Our target is the FeS assembly protein IscX.

Target sequence: MSLKWVDVQEIAIQLAESHPEVNPLTVSFPKLRGLVMALPEFDDDPARSGEKVLEAIQTLWIEELD

Starting nanobody, numbered sequentially along its chain: QVQLQESGGGLVQAGGSLRLSCAASGQTSSIRSMGWFRQAPGKEREFVALIRFSDDRAYYADSVQGRFTISRDNAETTVYLQMNSLKPEDTAVYYCAALARPRSDPSNAYLYWGQGTQVTVSS

In silico complex, binder last:
Amino acid sequence: MSLKWVDVQEIAIQLAESHPEVNPLTVSFPKLRGLVMALPEFDDDPARSGEKVLEAIQTLWIEELD
Amino acid sequence: QVQLQESGGGLVQAGGSLRLSCAASGQTSSIRSMGWFRQAPGKEREFVALIRFSDDRAYYADSVQGRFTISRDNAETTVYLQMNSLKPEDTAVYYCAALARPRSDPSNAYLYWGQGTQVTVSS
């Protein structure tokens, strides 16, 4: 099953699982974009990584913190 | 749909304080968290603070930890950002954000934005 930029909830879950060392409170958008694109199941156009999508992913990843 | 209205921005001297407010309207029962981002000229929008509605857990960017406090009014869907010990580097447009579940896809989420309020900290 492939992940697209719009799958923000599943992307955030996979980032929290695969990158426990990365602090989502301070992650930069260039780094966040790179981390999403490196997810094994990710398959979407890099140009579709707009600011709104990245902000949603970051916020959801923050919500995964204890 | 969710609409957000920020207020409380302005000009303040370094070391001073401001309190931002954000009132949500529309489908507010779908909101699961609210918070603040900010954007200084020529920079990307950056995270500031978030409050999770399920347990009132607050999250802060390292640059504001200990100086800013996010809170909410349980009776209204309104969040506040108390900003103390302000520094010139806090100068930015502050945007309220609300994370809500879309009606058509409740297994996913959507982030809504306000119009922004200017905060200017003079040295």

Nobody has measured binding here; every structure and outcome is a computed prediction.

## Design 1

We evaluate R52D+L99G+N108Y against our first reference, the starting nanobody, and the predicted effect on binding is unfavorable. In the reference, CDR2's Arg52 hydrogen-bonds to the backbone of target Glu63. In CDR3, Leu99 rests against target Thr59, Leu60 and Glu63, while Asn108 bonds to the target backbone at Val6 and Gln9. With all three replaced, the binder cannot be placed reliably.

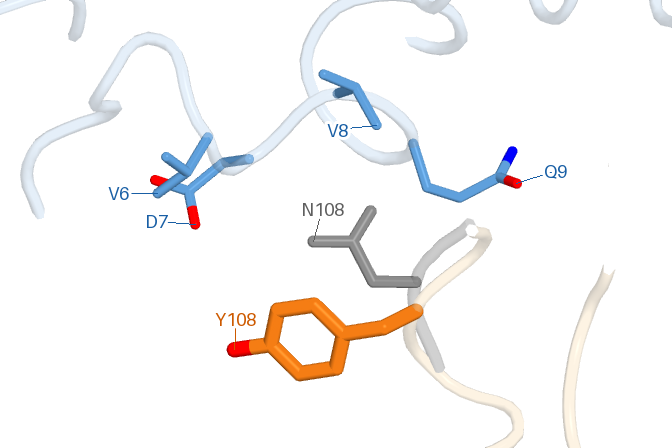
N108Y is laid onto the earlier pose near target Val6 to Gln9, with the old side chain gray, the new one orange and target residues blue. In every panel, a dashed line is a polar contact in that particular model; the discussion ignores those that don't recur across predictions.

## Design 2

L50F+N108L+L111S: predicted binding deteriorates versus the reference, and the pose is uncertain. CDR2's Leu50 normally touches target Thr59 and Ile62, and CDR3's Leu111 covers target Glu55 and Ala56. Resizing both, while removing the amide at 108, may spoil the fit.

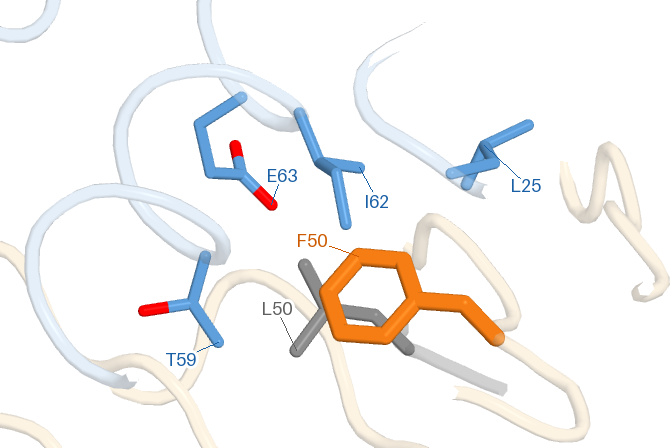
L50F is shown with target Leu25, Thr59, Ile62 and Glu63.

## Design 3

With R32S+Y59W, the binder may well bind far more avidly, by prediction. In CDR1, Ser32 gives up arginine's hydrogen bond to target Gln9 and salt bridge with Glu63. In CDR2, Trp59 keeps tyrosine's contacts with target Ile62 and Leu65, reaches Glu63, and moves its backbone bond from Leu65 to Ile62. The broader ring may outweigh the losses, which include the bonds from binder Asn108, but neither mutation is tested alone. This becomes the reference.

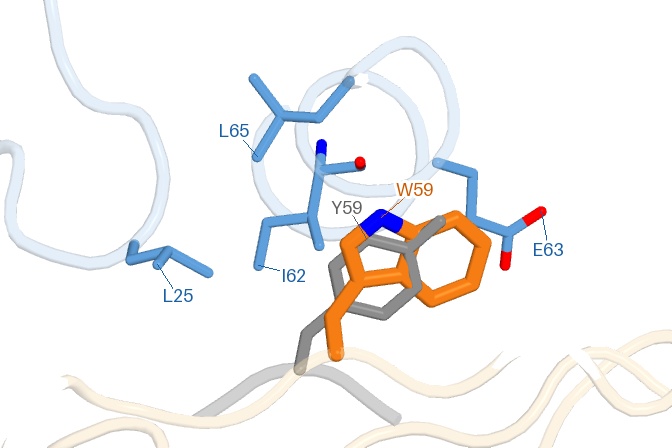
Y59W is shown with target Leu25, Ile62, Glu63 and Leu65.

## Design 4

With L50F+R57N, the binder likely ranks far below the reference in predicted binding. CDR2's Arg57 bonds to the target backbone at Leu65 and Asp66, a reach that asparagine may lack. Phenylalanine could also crowd target Thr59, Ile62 and Glu63, though no dependable pose emerges to check.

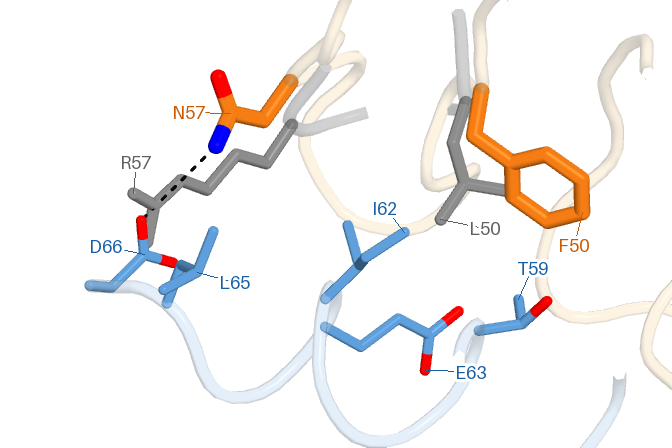
L50F+R57N is shown with target Thr59, Ile62, Glu63, Leu65 and Asp66.

## Design 5

Adding L50V+Y110L is expected to make binding much weaker, and leaves the placement unresolved. CDR3's Tyr110 has no lasting target contact to lose. That suggests valine is too short to replace Leu50 against the target helix, although an effect on CDR3's shape remains possible.

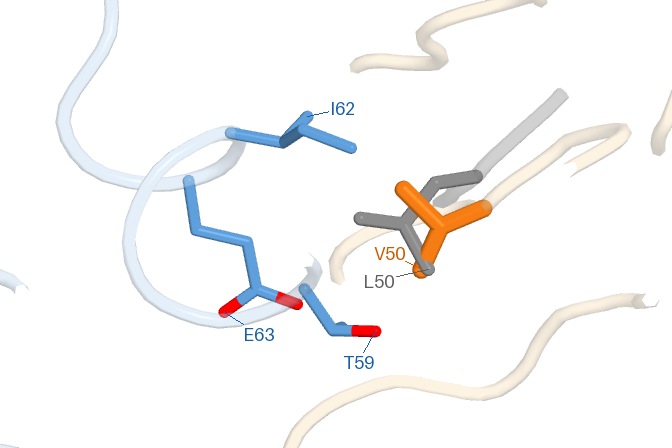
L50V is shown with target Thr59, Ile62 and Glu63.

## Design 6

For S33D+R57K+L111F, the computed call on binding is unfavorable. CDR1's Ser33 hydrogen-bonds to target Glu63; aspartate instead puts one negative charge beside another. Lys57 trades its backbone bonds for a salt bridge with target Asp66, and Phe111 adds contact with target Ala56. But the pose shifts and binder Leu50 leaves target Ile62 and Glu63, so repulsion may be outweighing the gains.

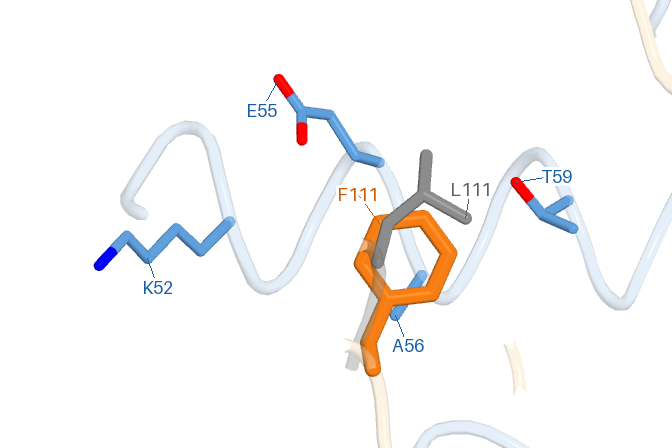
L111F is shown with target Lys52, Glu55, Ala56 and Thr59.

## Design 7

S33L+W59Y: modelled binding falls behind the reference. Leu33 touches target Glu63 but cannot offer serine's hydroxyl. Tyr59 reaches target Leu25, yet loses the Glu63 contact and the bond to Ile62's backbone. The binder shifts, and although its Ser32 now bonds to Glu63, that apparently does not compensate.

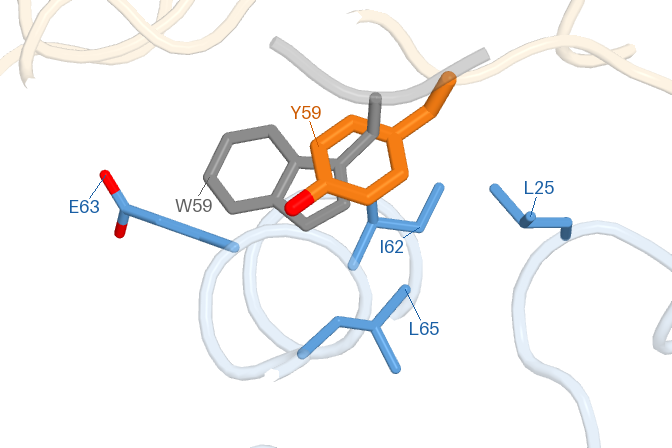
W59Y is shown with target Leu25, Ile62, Glu63 and Leu65.

## Design 8

With S33L+L50I, predictions say the binder may well hold on far less avidly. No trustworthy pose appears. We again remove Ser33's hydroxyl from target Glu63, and isoleucine, branching closer to the backbone, may fit the neighboring helix surface less well than Leu50.

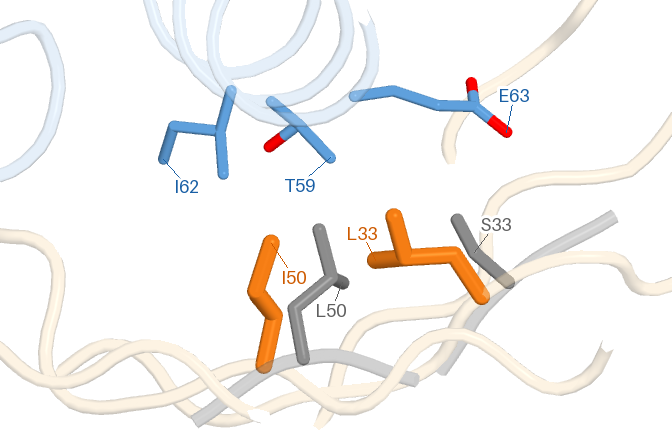
S33L+L50I is shown with target Thr59, Ile62 and Glu63.

## Design 9

R52Y+L99I likely puts the binder well below the reference in computed affinity, with its position unsettled. Tyrosine removes the flexible, positive Arg52 that bonds to target Glu63's backbone. Isoleucine keeps position 99 hydrophobic but reshapes it where leucine meets target Ala56 and Leu60. Either could be responsible.

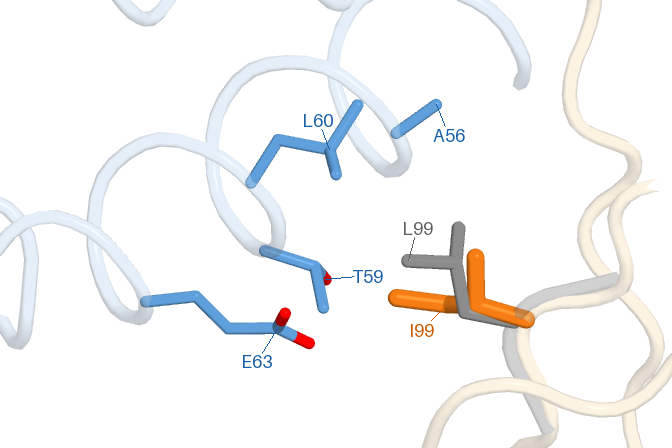
L99I is laid onto the earlier pose near target Ala56, Thr59, Leu60 and Glu63.

## Design 10

Adding S32H+N108T should make binding much tighter, according to the prediction. His32 hydrogen-bonds to target Glu63, where serine made no consistent contact. Thr108 keeps asparagine's contact with target Val6 and adds a bond to its backbone, while binder Arg101 gains one to target Gln9. These polar links plausibly share the credit, and we take this as the reference.

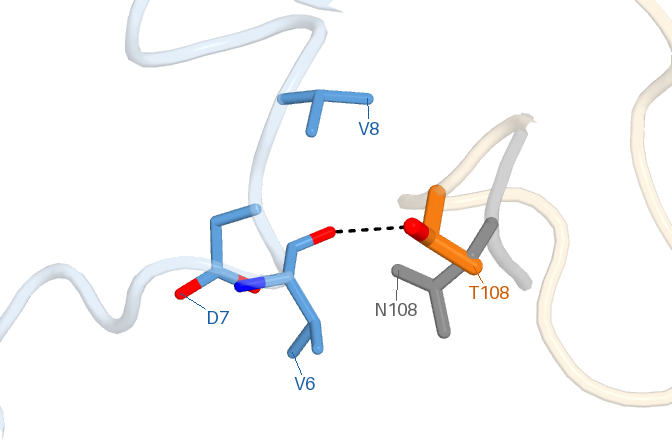
N108T is shown with target Val6, Asp7 and Val8.

## Design 11

We assess S107T+L111Y, and the predicted effect on binding is strongly unfavorable. CDR3's Ser107 makes a backbone-to-backbone hydrogen bond with target Val8; threonine merely grazes Gln9. Tyr111 bonds to target Glu55 but swaps contact with Thr59 for Ala56. Farther away, binder Arg52 loses a salt bridge with target Glu63, and Arg57 its backbone bonds, so local bulk may disturb distant contacts.

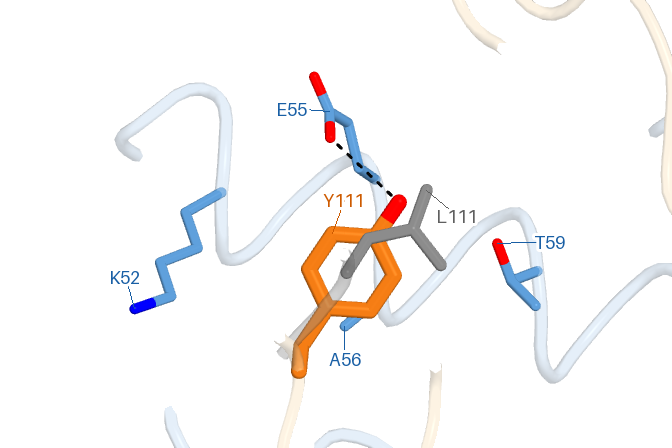
L111Y is shown with target Lys52, Glu55, Ala56 and Thr59.

## Design 12

S33R+R57W+S107T: predicted binding deteriorates sharply, and no clear pose remains. Arginine could complement target Glu63, but may be too large for Ser33's place. The other mutations jeopardize Arg57's bonds to target Leu65 and Asp66, and Ser107's to target Val8.

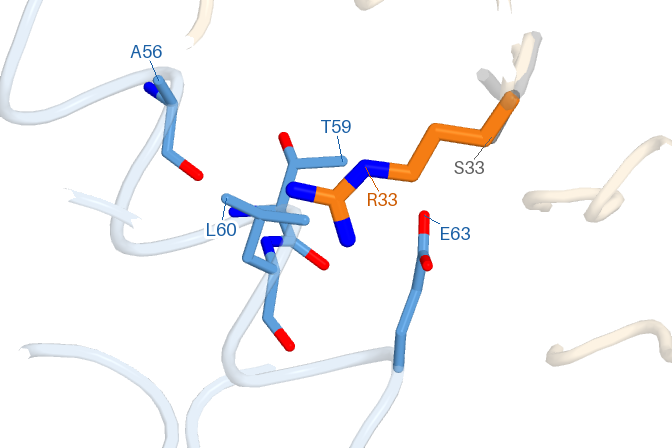
S33R is laid onto the earlier pose near target Ala56, Thr59, Leu60 and Glu63.

## Design 13

With L99Q+T108F, the modelled binder may well grip far less avidly. Glutamine brings a polar amide to the largely nonpolar patch of target Ala56, Thr59 and Leu60. Phenylalanine replaces the small hydroxyl-bearing residue that bonds to target Val6. Both look like mismatches, but the pose is too uncertain to tell.

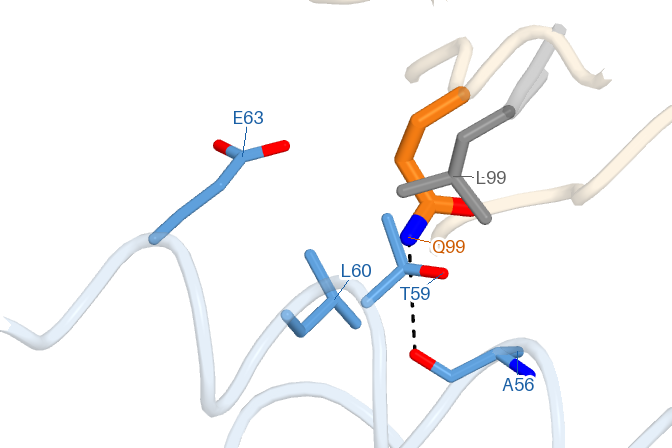
L99Q is shown with target Ala56, Thr59, Leu60 and Glu63.

## Design 14

With W59I+T108N+Y110E, the binder likely ranks above the reference in predicted binding. Ile59 lies against target Ile62 and Leu65, without tryptophan's backbone bonds. Asn108 extends threonine's bond with target Val6 to the backbone of Val8 and Gln9, and touches Asp7. Glu110 drops tyrosine's contact with target Lys52 and forms no stable replacement. The amide's wider network may explain the gain, though it is not isolated. This is now the reference.

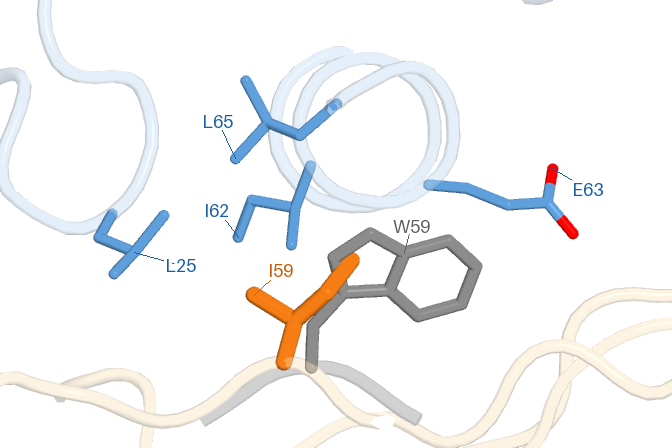
W59I is shown with target Leu25, Ile62, Glu63 and Leu65.

## Design 15

Adding L50Y+N108F+L111I is expected to weaken binding greatly, and the docking becomes unreliable. Phenylalanine cannot reproduce Asn108's side-chain hydrogen bonding. Tyrosine may crowd target Ile62 and Glu63, while isoleucine alters Leu111's fit over target Glu55, Ala56 and Thr59.

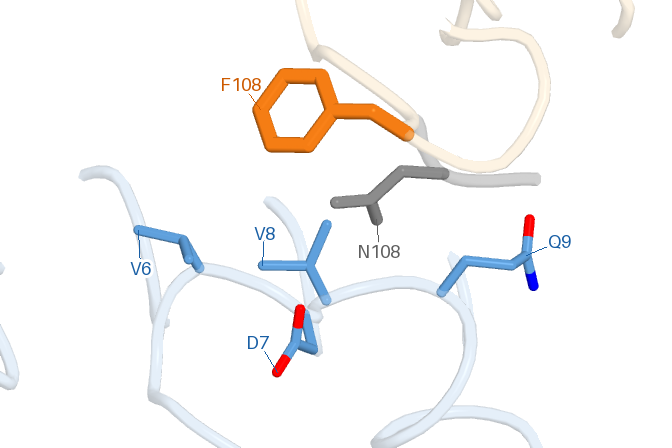
N108F is laid onto the earlier pose near target Val6 to Gln9.

## Design 16

For S107Y+N108Y, the computed verdict on binding is strongly unfavorable, with no well-defined pose. Ser107 only brushes target Gln9 in this reference, but Asn108 is held closely against the target backbone. Adjacent tyrosines probably need more room than this spot offers.

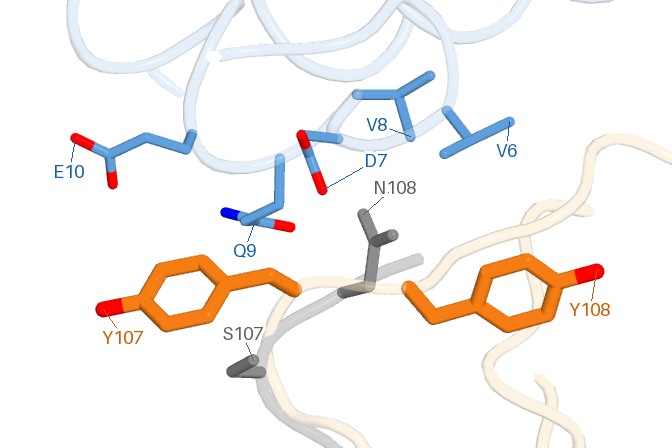
S107Y+N108Y is shown with target Val6, Asp7, Val8, Gln9 and Glu10.

## Design 17

L50I+R101F+L111V: predicted binding drops far below the reference. Ile50 loses target Ile62, keeping only Glu63, and Val111 loses target Ala56 and Thr59, keeping Glu55. CDR3's Phe101 reaches target Leu60, where arginine had no persistent contact, but that seems a poor trade for the leucines' coverage.

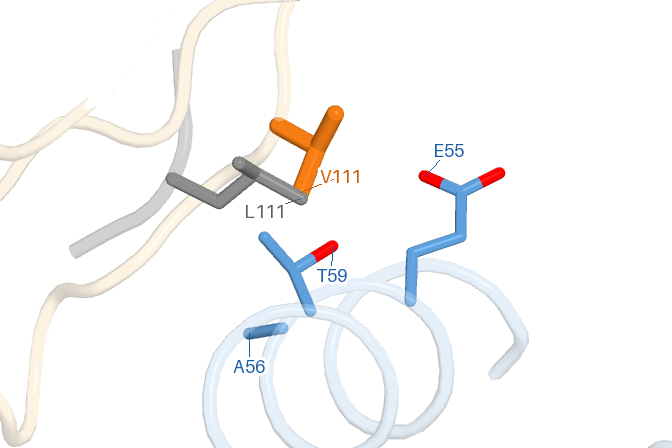
L111V is shown with target Glu55, Ala56 and Thr59.

## Design 18

With L50S+R52K, the prediction is that the binder may well bind far less avidly, and its placement is doubtful. Serine removes most of Leu50's nonpolar surface from target Ile62. Lysine keeps Arg52's charge but lacks its guanidinium group, which may be needed to bridge the target backbone at Glu63 and Leu65.

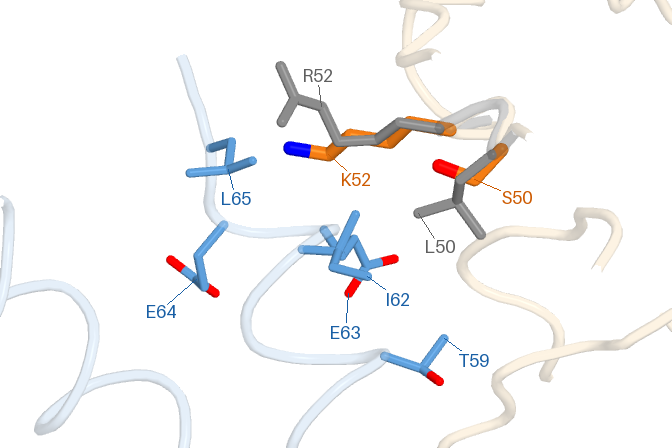
L50S+R52K is laid onto the earlier pose near target Thr59 and Ile62 to Leu65.

## Design 19

With L99Y+N108G, the binder likely ranks far below the reference in modelled affinity. Tyrosine may overfill Leu99's space against target Thr59, Leu60 and Glu63, and glycine removes the amide facing target Val6 to Gln9. Without a credible pose, we cannot separate these effects.

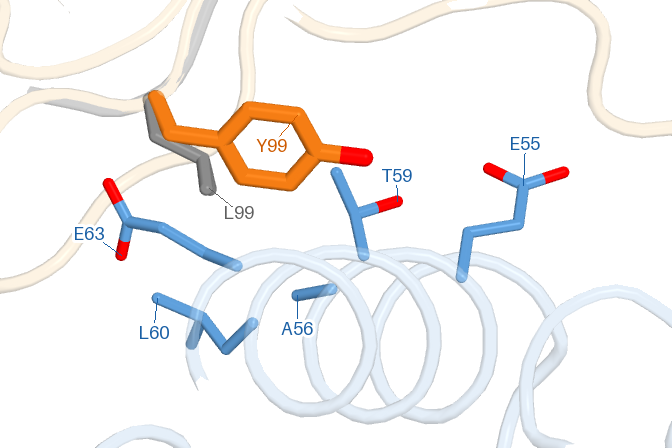
L99Y is laid onto the earlier pose near target Glu55, Ala56, Thr59, Leu60 and Glu63.

## What the predictions favor

Our best is design 14, which differs from the start by R32H+Y59I+Y110E. It has a confidently modelled interface and is predicted to bind far better.

Final sequence: QVQLQESGGGLVQAGGSLRLSCAASGQTSSIHSMGWFRQAPGKEREFVALIRFSDDRAIYADSVQGRFTISRDNAETTVYLQMNSLKPEDTAVYYCAALARPRSDPSNAELYWGQGTQVTVSS

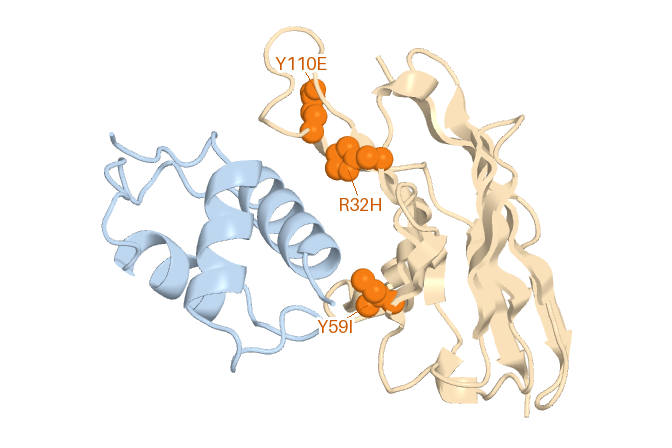
The final complex shows the target in pale blue, the binder in pale orange and side chains that differ from the start as orange spheres.

The predictions favor a hydrophobic cover over the target helix from Glu55 to Glu63. Binder Leu50, Leu99 and Leu111 provide it, supported by framework Phe37, Phe47 and Trp113, the last also hydrogen-bonding to target Glu55. Binder position 59 accommodates isoleucine or tryptophan against target Ile62 and Leu65.

Around that cover, they favor hydrogen-bonding side chains: binder His32 and Ser33 for target Glu63, Arg52 and Arg57 for the target's C-terminal backbone, and asparagine or threonine at 108 for the backbone around target Val6.

They argue against replacing those leucines or arginines, even conservatively, putting negative charge beside target Glu63, or adding bulk at binder positions 107 and 108. Because the mutations always come in combination, these preferences remain inferences.